The target is cytidine deaminase from Neognathae.

Target sequence: MRKQTQRELNPHPDPNTSRLGMMPGARVGRYPDGALRSGKYLTTSASSCGAGSAGMEGSECLQLLLRRCREAKDCAYCPYSRFPVGAALLTVGGEIFSGCNVENACYSLGVCAERIAIQKAISEGHTRFRAMAIASDMSDFITPCGACRQVMREFGTDWDLYLTKPDGTYIVKTLQELLPLSFGPEDLHKA

Starting minibinder sequence: GEKMYNREEILETLVEMVRWVIRDILKFYGIKVTDEQFEIIVDDQRDFLREVVDENGFNELKEDELGYVRYRILVDLGEEISEDVLELARKLQ

Co-folded model of the target and the binder:
Amino acid sequence: MRKQTQRELNPHPDPNTSRLGMMPGARVGRYPDGALRSGKYLTTSASSCGAGSAGMEGSECLQLLLRRCREAKDCAYCPYSRFPVGAALLTVGGEIFSGCNVENACYSLGVCAERIAIQKAISEGHTRFRAMAIASDMSDFITPCGACRQVMREFGTDWDLYLTKPDGTYIVKTLQELLPLSFGPEDLHKA
Amino acid sequence: GEKMYNREEILETLVEMVRWVIRDILKFYGIKVTDEQFEIIVDDQRDFLREVVDENGFNELKEDELGYVRYRILVDLGEEISEDVLELARKLQ
Repeated sequence: MRKQTQRELNPHPDPNTSRLGMMPGARVGRYPDGALRSGKYLTTSASSCGAGSAGMEGSECLQLLLRRCREAKDCAYCPYSRFPVGAALLTVGGEIFSGCNVENACYSLGVCAERIAIQKAISEGHTRFRAMAIASDMSDFITPCGACRQVMREFGTDWDLYLTKPDGTYIVKTLQELLPLSFGPEDLHKA
Repeated sequence: GEKMYNREEILETLVEMVRWVIRDILKFYGIKVTDEQFEIIVDDQRDFLREVVDENGFNELKEDELGYVRYRILVDLGEEISEDVLELARKLQ
């Protein structure tokens, strides 16, 4: 049976069927080129950030998160797409968990970088998140796929997504901005 | 130097990926098909992928953008592709 899913050229794509993604009206920042180097500031064995919900621009925490998602990308197992993706997830408590895409010949068994990072955090007892950074080799920003957006939604909608490019620039979106009509755990409370 | 892919090159790249995937799906499920039946399944998916290319306006892409499109087809449409492939393969038995 043919798929009837349609991607509109209008500015409101369905997040669950988006094929390339649109990123309207986002905060844009550029991390300093030196922040990705192996300088003592970023390489002093830091594996976590300070706790808090404050903004991250210009912080050590953001620089660490951006570095970790790019490092994770290099571990990808992606023989089918040949498109490596990395993600780094920051918990409220300051811990960072990274993931990369792991493809499988049975597609439904493949796992995106974002979900691996989340699954690792959950497996270590962390359920509250501040931010995620996402990296790829594409010269433009990518967004999480529909399945990943749904998994992220389970844990809240107002944490930040840092969508990065190889040139060191990024934009920021909240999950809510990507899933304005989303289904989540609170929708089940009325049963 | 940066290569640009036109609409037909984009479609053929996507079909090439899905052809590999069809082979692996059928192998995984132990479904044997003749070469003719295999090409029928590929042609069905080519028609579907043509619709995806047309609906999203993929008329010209750089190599990195084409890689992203391959990735998104797997993560967004892969389960549906697998189901359609298996359904058609079983009908051809």

All structures and binding effects described here are computed estimates that have yet to be confirmed by experiment.

The first variant makes three swaps in the binder, V52->A, R72->K and L74->M, and is predicted to bind about as tightly as the starting design. In helix 3, M74 keeps the leucine's contacts with target Y80 and Y107 but exchanges target S81 for E103. K72 gives up the contact with target C145 and no longer places a positive charge near target R149, while A52 only grazes target L9. These changes may offset one another, and the starting design remains the current lead.

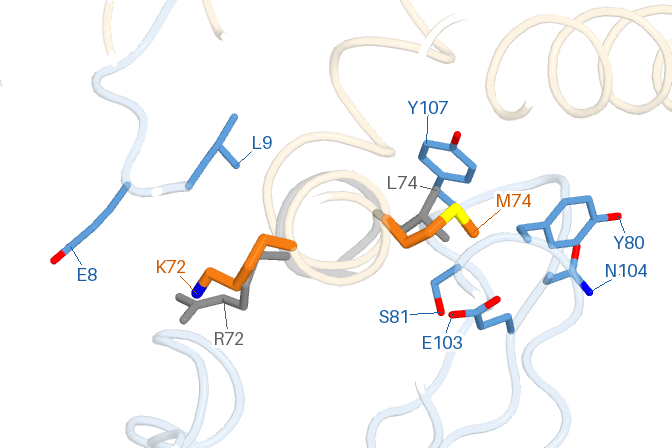
L74->M and R72->K near target E8, L9, Y80, S81, E103 and Y107, with old side chains in gray, new ones in orange and target residues in blue. These views use one predicted model apiece and draw its polar contacts as dashes; some don't hold up in repeat predictions, and the text doesn't count them.

Together, R70->E and E79->F greatly weaken predicted binding to the target. In the current lead, R70 lies against target S81 and hydrogen bonds to its backbone, whereas E79 only brushes target Y107. The variant cannot be placed reliably on the target. Glutamate cannot donate a hydrogen bond as arginine does, which may contribute, but the two swaps are not tested separately.

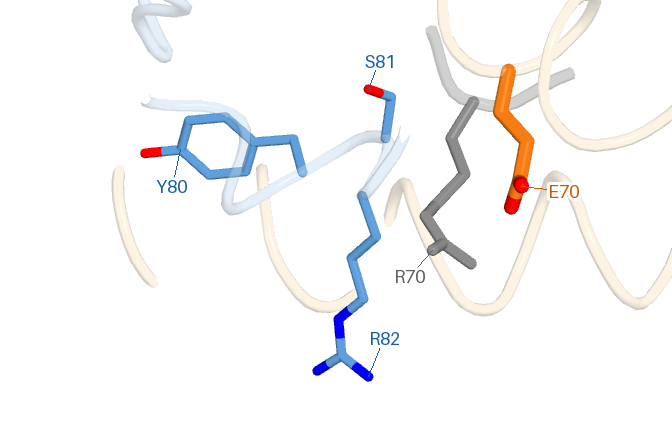
R70->E beside target Y80, S81 and R82.

Introduced into the current lead, E51->V, Y68->I and S82->L produce a large loss in computed binding. Binder E51 had formed a salt bridge with target R2, and Y68 had rested against the hydrophobic target residues F83, M138 and I142. Valine carries no charge and isoleucine lacks the reach of the ring, so both interactions are plausibly compromised, although no dependable model of the complex is available to show it.

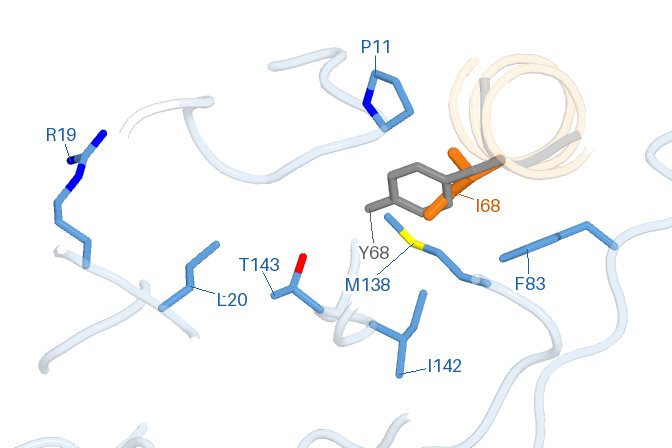
Y68->I among target L20, F83, M138 and I142.

The single swap I25->L is predicted to stabilize the complex with the target. In binder helix 1, isoleucine barely reaches target A105, whereas leucine settles against target C106, and binder E79 gains a contact with target S108. The two side chains are equal in size and similarly hydrophobic, so the benefit probably comes from shape, with leucine branching farther from the backbone. This variant becomes the current lead.

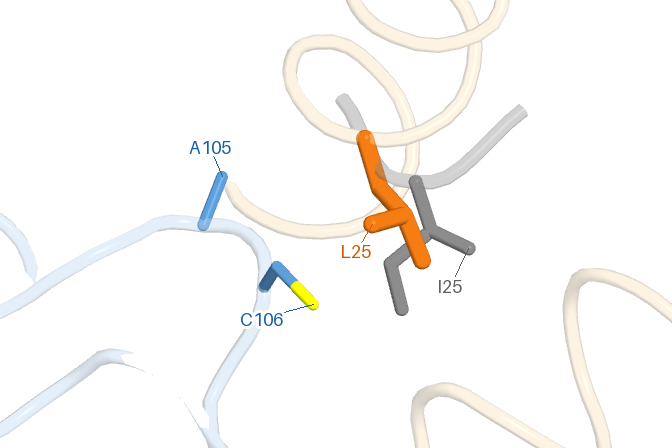
I25->L next to target A105 and C106.

The complex between the target and the E55->A variant is modelled as about as tight as that of the current lead. The glutamate in binder helix 2 has no steady partner, while alanine sits against target R7. Binder E51 also gains contact with that arginine, and binder N56 hydrogen bonds to its backbone. The added contacts bring no evident advantage, and the swap is set aside.

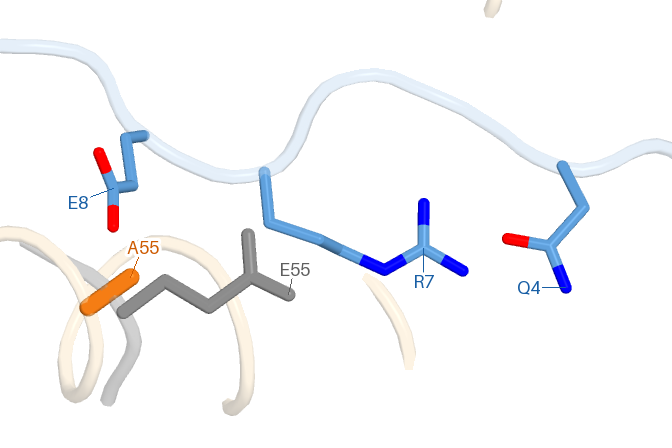
E55->A with target Q4, R7 and E8.

Pairing V18->S with G78->F sharply weakens computed binding. Binder position 18 has no steady target contact in either form. At position 78, a glycine that just meets target Y107 gives way to a ring pressed against target C106 and Y107. The binder shifts, losing the salt bridge from its D44 to target R2 and the contact from its E79 to target S108. The ring may be too bulky, though serine could also disturb the binder's own packing.

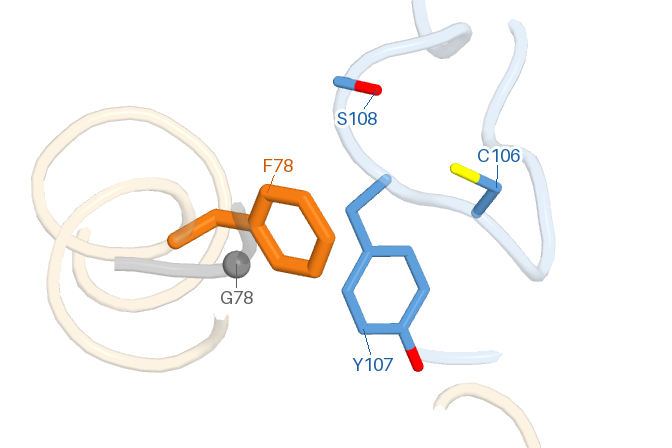
G78->F alongside target C106, Y107 and S108.

When R70->A and Y71->E enter the current lead, the result is a large predicted loss in binding. Alanine removes the side chain that hydrogen bonds to the backbone of target S81, and glutamate replaces a ring lying against target F83, V85 and N101. No credible bound arrangement emerges. A charge would probably be costly on this largely nonpolar patch, but either swap could account for the loss.

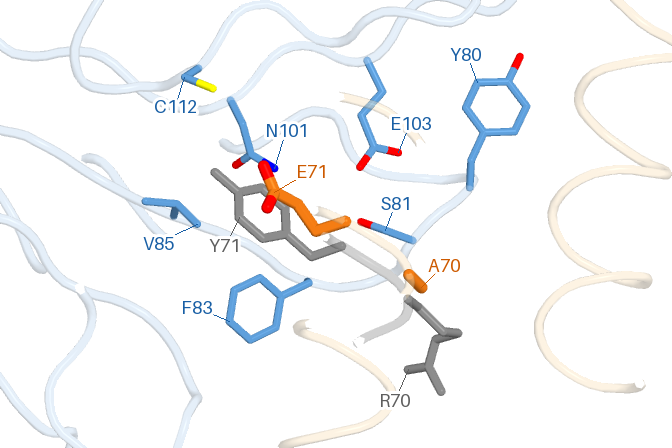
Y71->E and R70->A near target S81, F83, V85 and N101.

The combination of L25->Y, E65->M and G67->I strongly destabilizes the modelled complex. Beforehand, binder L25 contacts target C106, E65 lightly touches target M138, and G67 skims target S81 and F83. Afterwards, the binder's position is uncertain. Crowding by the larger residues at 25 or 67 is a reasonable but untested explanation.

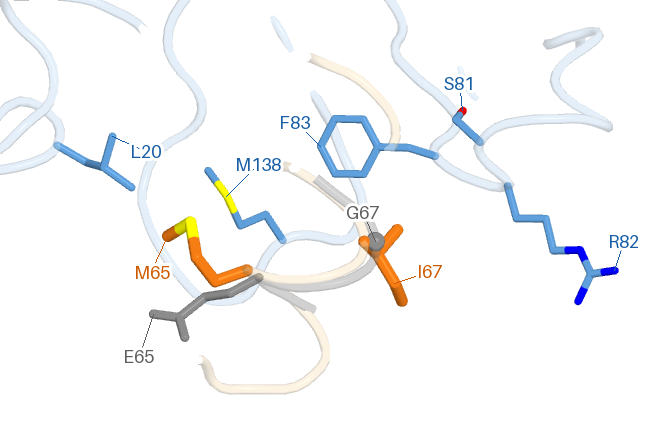
E65->M and G67->I with target S81, F83 and M138.

The variant carrying Q45->M, V52->Q and S82->R is expected to bind less tightly than the current lead. The first two swaps remove faint contacts with target R2 and L9. The new arginine lies against target C106 and binder L25 gains contact with target A105, but binder V21 and E79 lose target Y107 and S108, respectively. A long side chain at binder position 82 may disturb the fit along this target loop.

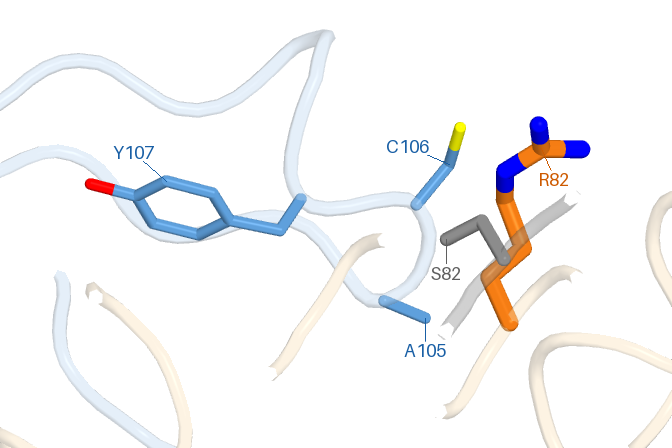
S82->R beside target A105, C106 and Y107.

On its own, S82->I weakens predicted binding. Where serine only skirts target A105, C106 and Y107, isoleucine makes fuller contact with the latter two, yet binder E79 again parts from target S108. As both larger replacements coincide with that loss, the position appears to suit a small residue better than added bulk.

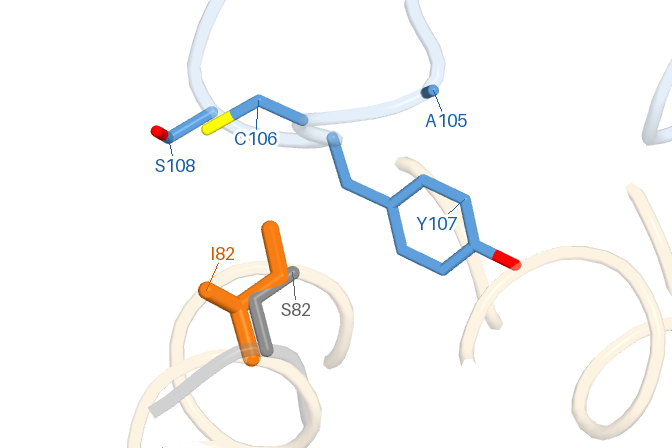
S82->I near target A105, C106, Y107 and S108.

Introduced alone into the current lead, R72->K produces essentially no net change in computed binding. The arginine hydrogen bonds to the backbone of target L9 and contacts target C145. Lysine instead leans on target L9, and the binder shifts its position. As in the first variant, either basic side chain seems acceptable, and the current lead keeps R72.

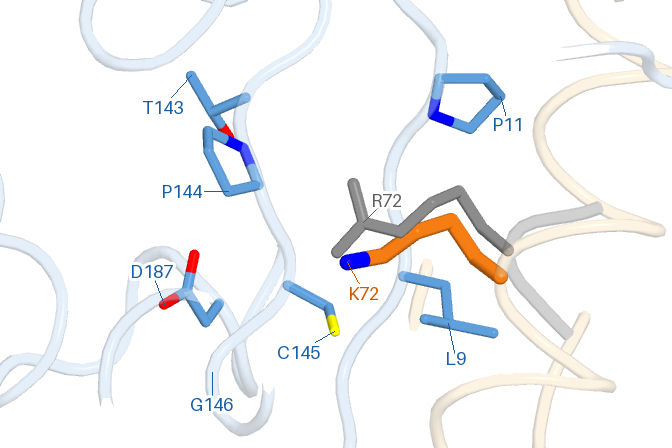
R72->K among target L9, P11, T143 and C145.

The swap D84->E leaves the predicted stability of the complex about the same. Aspartate forms a salt bridge with target R2, whereas the longer glutamate merely grazes target K3. Binder D44 and F48 also lose their interactions with target R2. That these losses cost so little suggests that this arginine, at the end of the target chain, is a minor anchor. The swap is not retained.

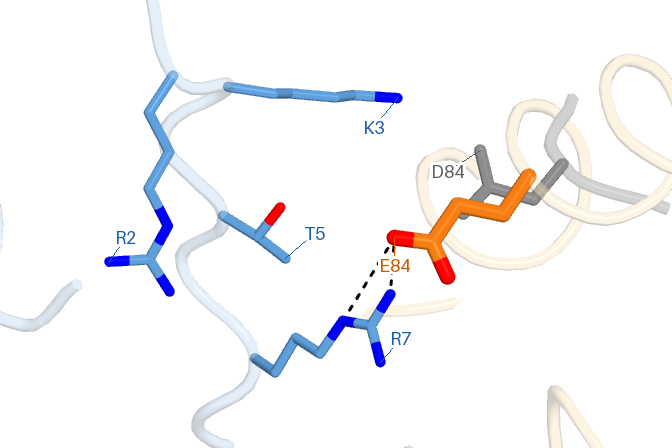
D84->E with target R2, K3, T5 and R7.

With D76->R, G78->E and E80->D, the variant is predicted to bind far less tightly than the current lead. Binder position 76 reverses its charge and moves from target L9 to E8, E78 lies against target Y107 and S108, and position 80 stays at the margin of the interface. The contacts alone do not explain so large a loss, although both variants that replace binder G78 fare very poorly.

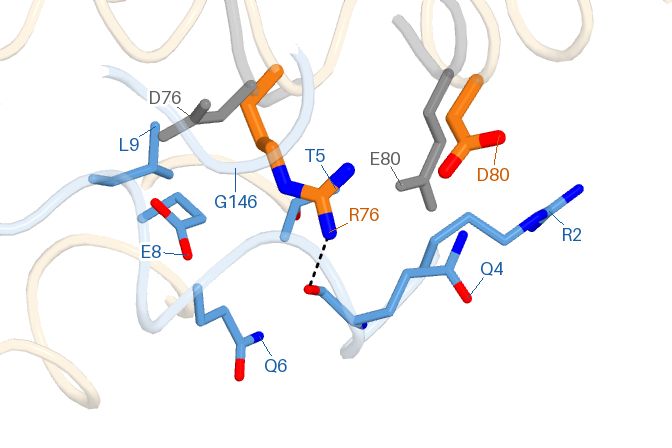
D76->R and E80->D near target R2, Q4, E8 and L9.

D76->W weakens modelled binding to the target. Tryptophan keeps the aspartate's contact with target L9 and adds target E8, but binder R72 leaves target C145, and binder D44 and D84 lose their salt bridges with target R2. Similar losses are tolerated in other variants, so the bulk of the ring or the removal of the negative charge may matter more.

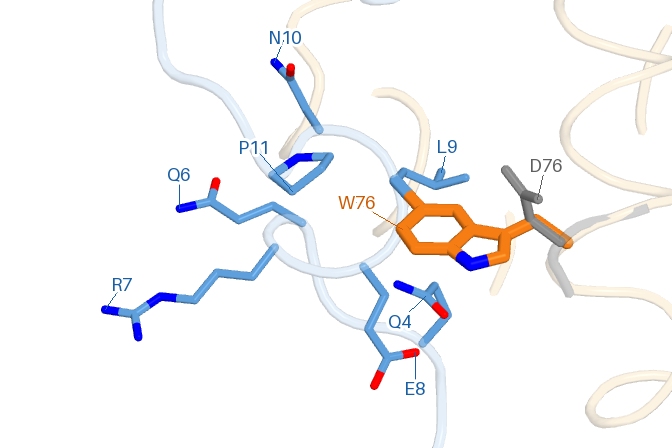
D76->W alongside target E8, L9 and N10.

Adding Q45->W and Y68->E to the current lead produces a large drop in predicted binding. Binder Q45 had scarcely touched target R2, while Y68 had covered target F83, M138 and I142. The variant has no well-defined placement on the target. Both variants lacking Y68 behave this way, which suggests that this hydrophobic patch favors the ring, though neither isolates the swap.

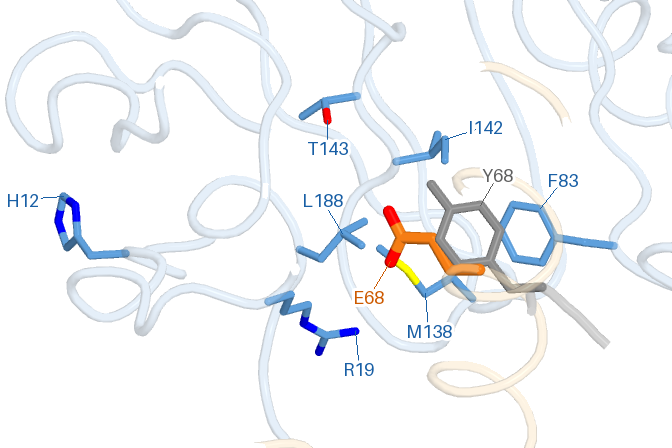
Y68->E among target R19, F83, M138 and I142.

Taken together, L25->M, E65->N and G67->M are computed to destabilize the complex severely. M25 loses the leucine's contact with target C106 and only brushes target A105. N65 makes glancing contact with target M138 and D140, and M67 engages target S81 and F83 little more than glycine did. New contacts elsewhere, including a hydrogen bond from binder R70 to the backbone of target Y80, do not compensate. Because L25, E65 and G67 again change together, their contributions remain unresolved.

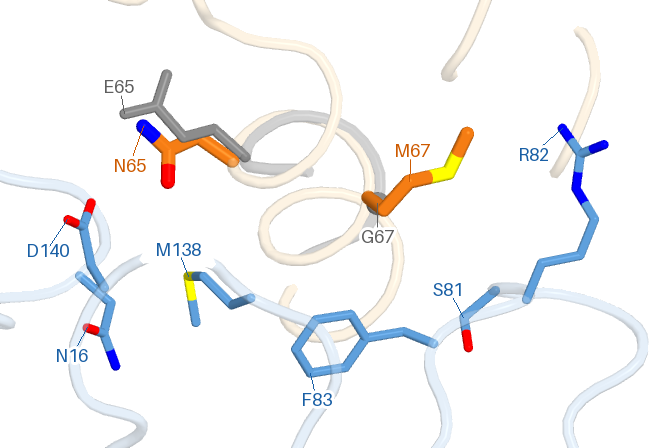
E65->N and G67->M with target S81, F83, M138 and D140.

The variant combining T13->D, Y29->M and E55->A is predicted to bind more tightly than the current lead. D13 comes just within reach of target R82, M29 drops a faint contact with target C106, and position 55 has no steady partner before or after. Binder F48 and D84 lose target R2, and binder R72 loses target C145. Attraction between the new aspartate and target R82 may help, but the contacts offer no clear explanation. All three swaps are carried forward.

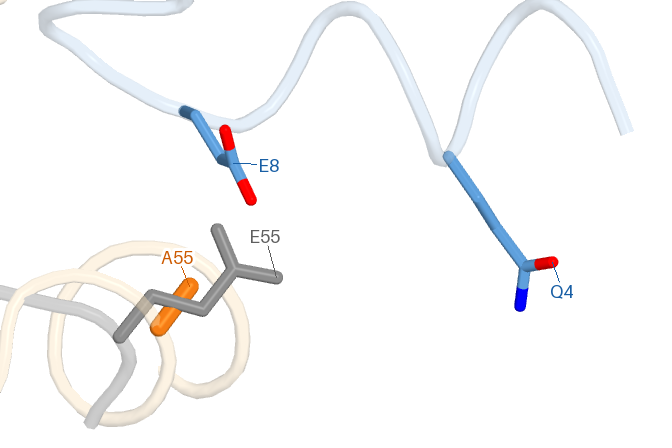
E55->A near target Q4 and E8.

W20->M and D76->E jointly strengthen predicted binding. In the current lead, W20 barely meets target Y80, whereas the flexible methionine fits against target P79 and Y80. D76 only grazes target C145, while glutamate, longer by one methylene group, reaches target L9 and N10 and hydrogen bonds to the latter. Either improvement in fit could underlie the gain, and both swaps are kept.

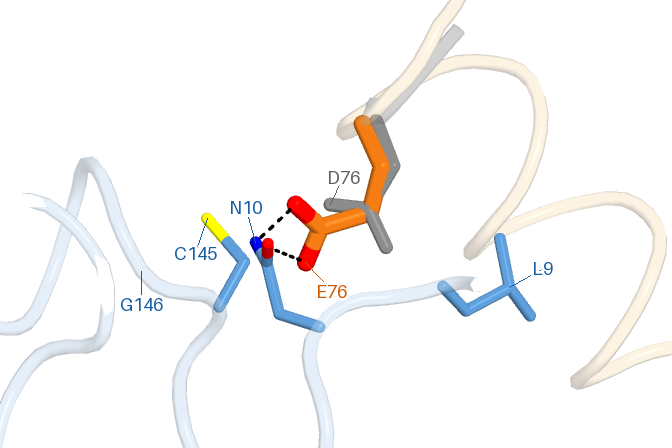
D76->E beside target L9, N10 and C145.

This variant is the best of the series. It carries T13->D, W20->M, I25->L, Y29->M, E55->A and D76->E, has a confidently modelled interface, and is predicted to bind far better than the starting design.

Final minibinder sequence: GEKMYNREEILEDLVEMVRMVIRDLLKFMGIKVTDEQFEIIVDDQRDFLREVVDANGFNELKEDELGYVRYRILVELGEEISEDVLELARKLQ

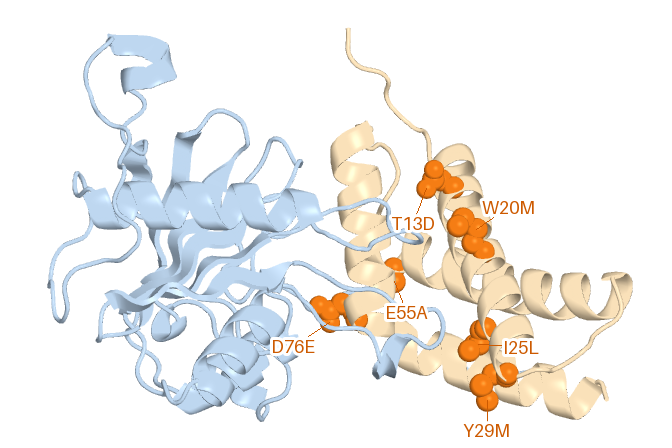
The whole final complex, with the target in pale blue, the binder in pale orange and the side chains that differ from the start as orange spheres.

For this target, the predictions favor a binder whose helix 3 presents aromatic and aliphatic side chains to a site made mostly of loops. Binder Y68 covers target L20, F83, M138 and I142, binder Y71 meets target F83, V85 and N101, and binder L74 and V75 share target Y107. Helix 1 adds medium-sized hydrophobic residues, with M17, M20 and V21 around target Y80 and L25 against target A105 and C106. Leucine at 25 is the only gain traced to a single swap.

Around this core, the models favor polar side chains that reach specific partners. Binder D24 hydrogen bonds to target Y80, D64 to target S139 and E76 to target N10, while R70 and S82 bond to the backbone of target S81 and Y107, respectively. There is more latitude at binder positions 55, 72 and 84, and the salt bridges to target R2 appear dispensable. The predictions argue against tryptophan at binder position 76 and isoleucine at 82. Less certainly, since the evidence comes from combined swaps, they also argue against replacing binder Y68, R70 or Y71, or enlarging G67 or G78. Added contact alone does not reliably improve predicted binding, and small residues appear worth keeping where the binder passes close to the target's surface.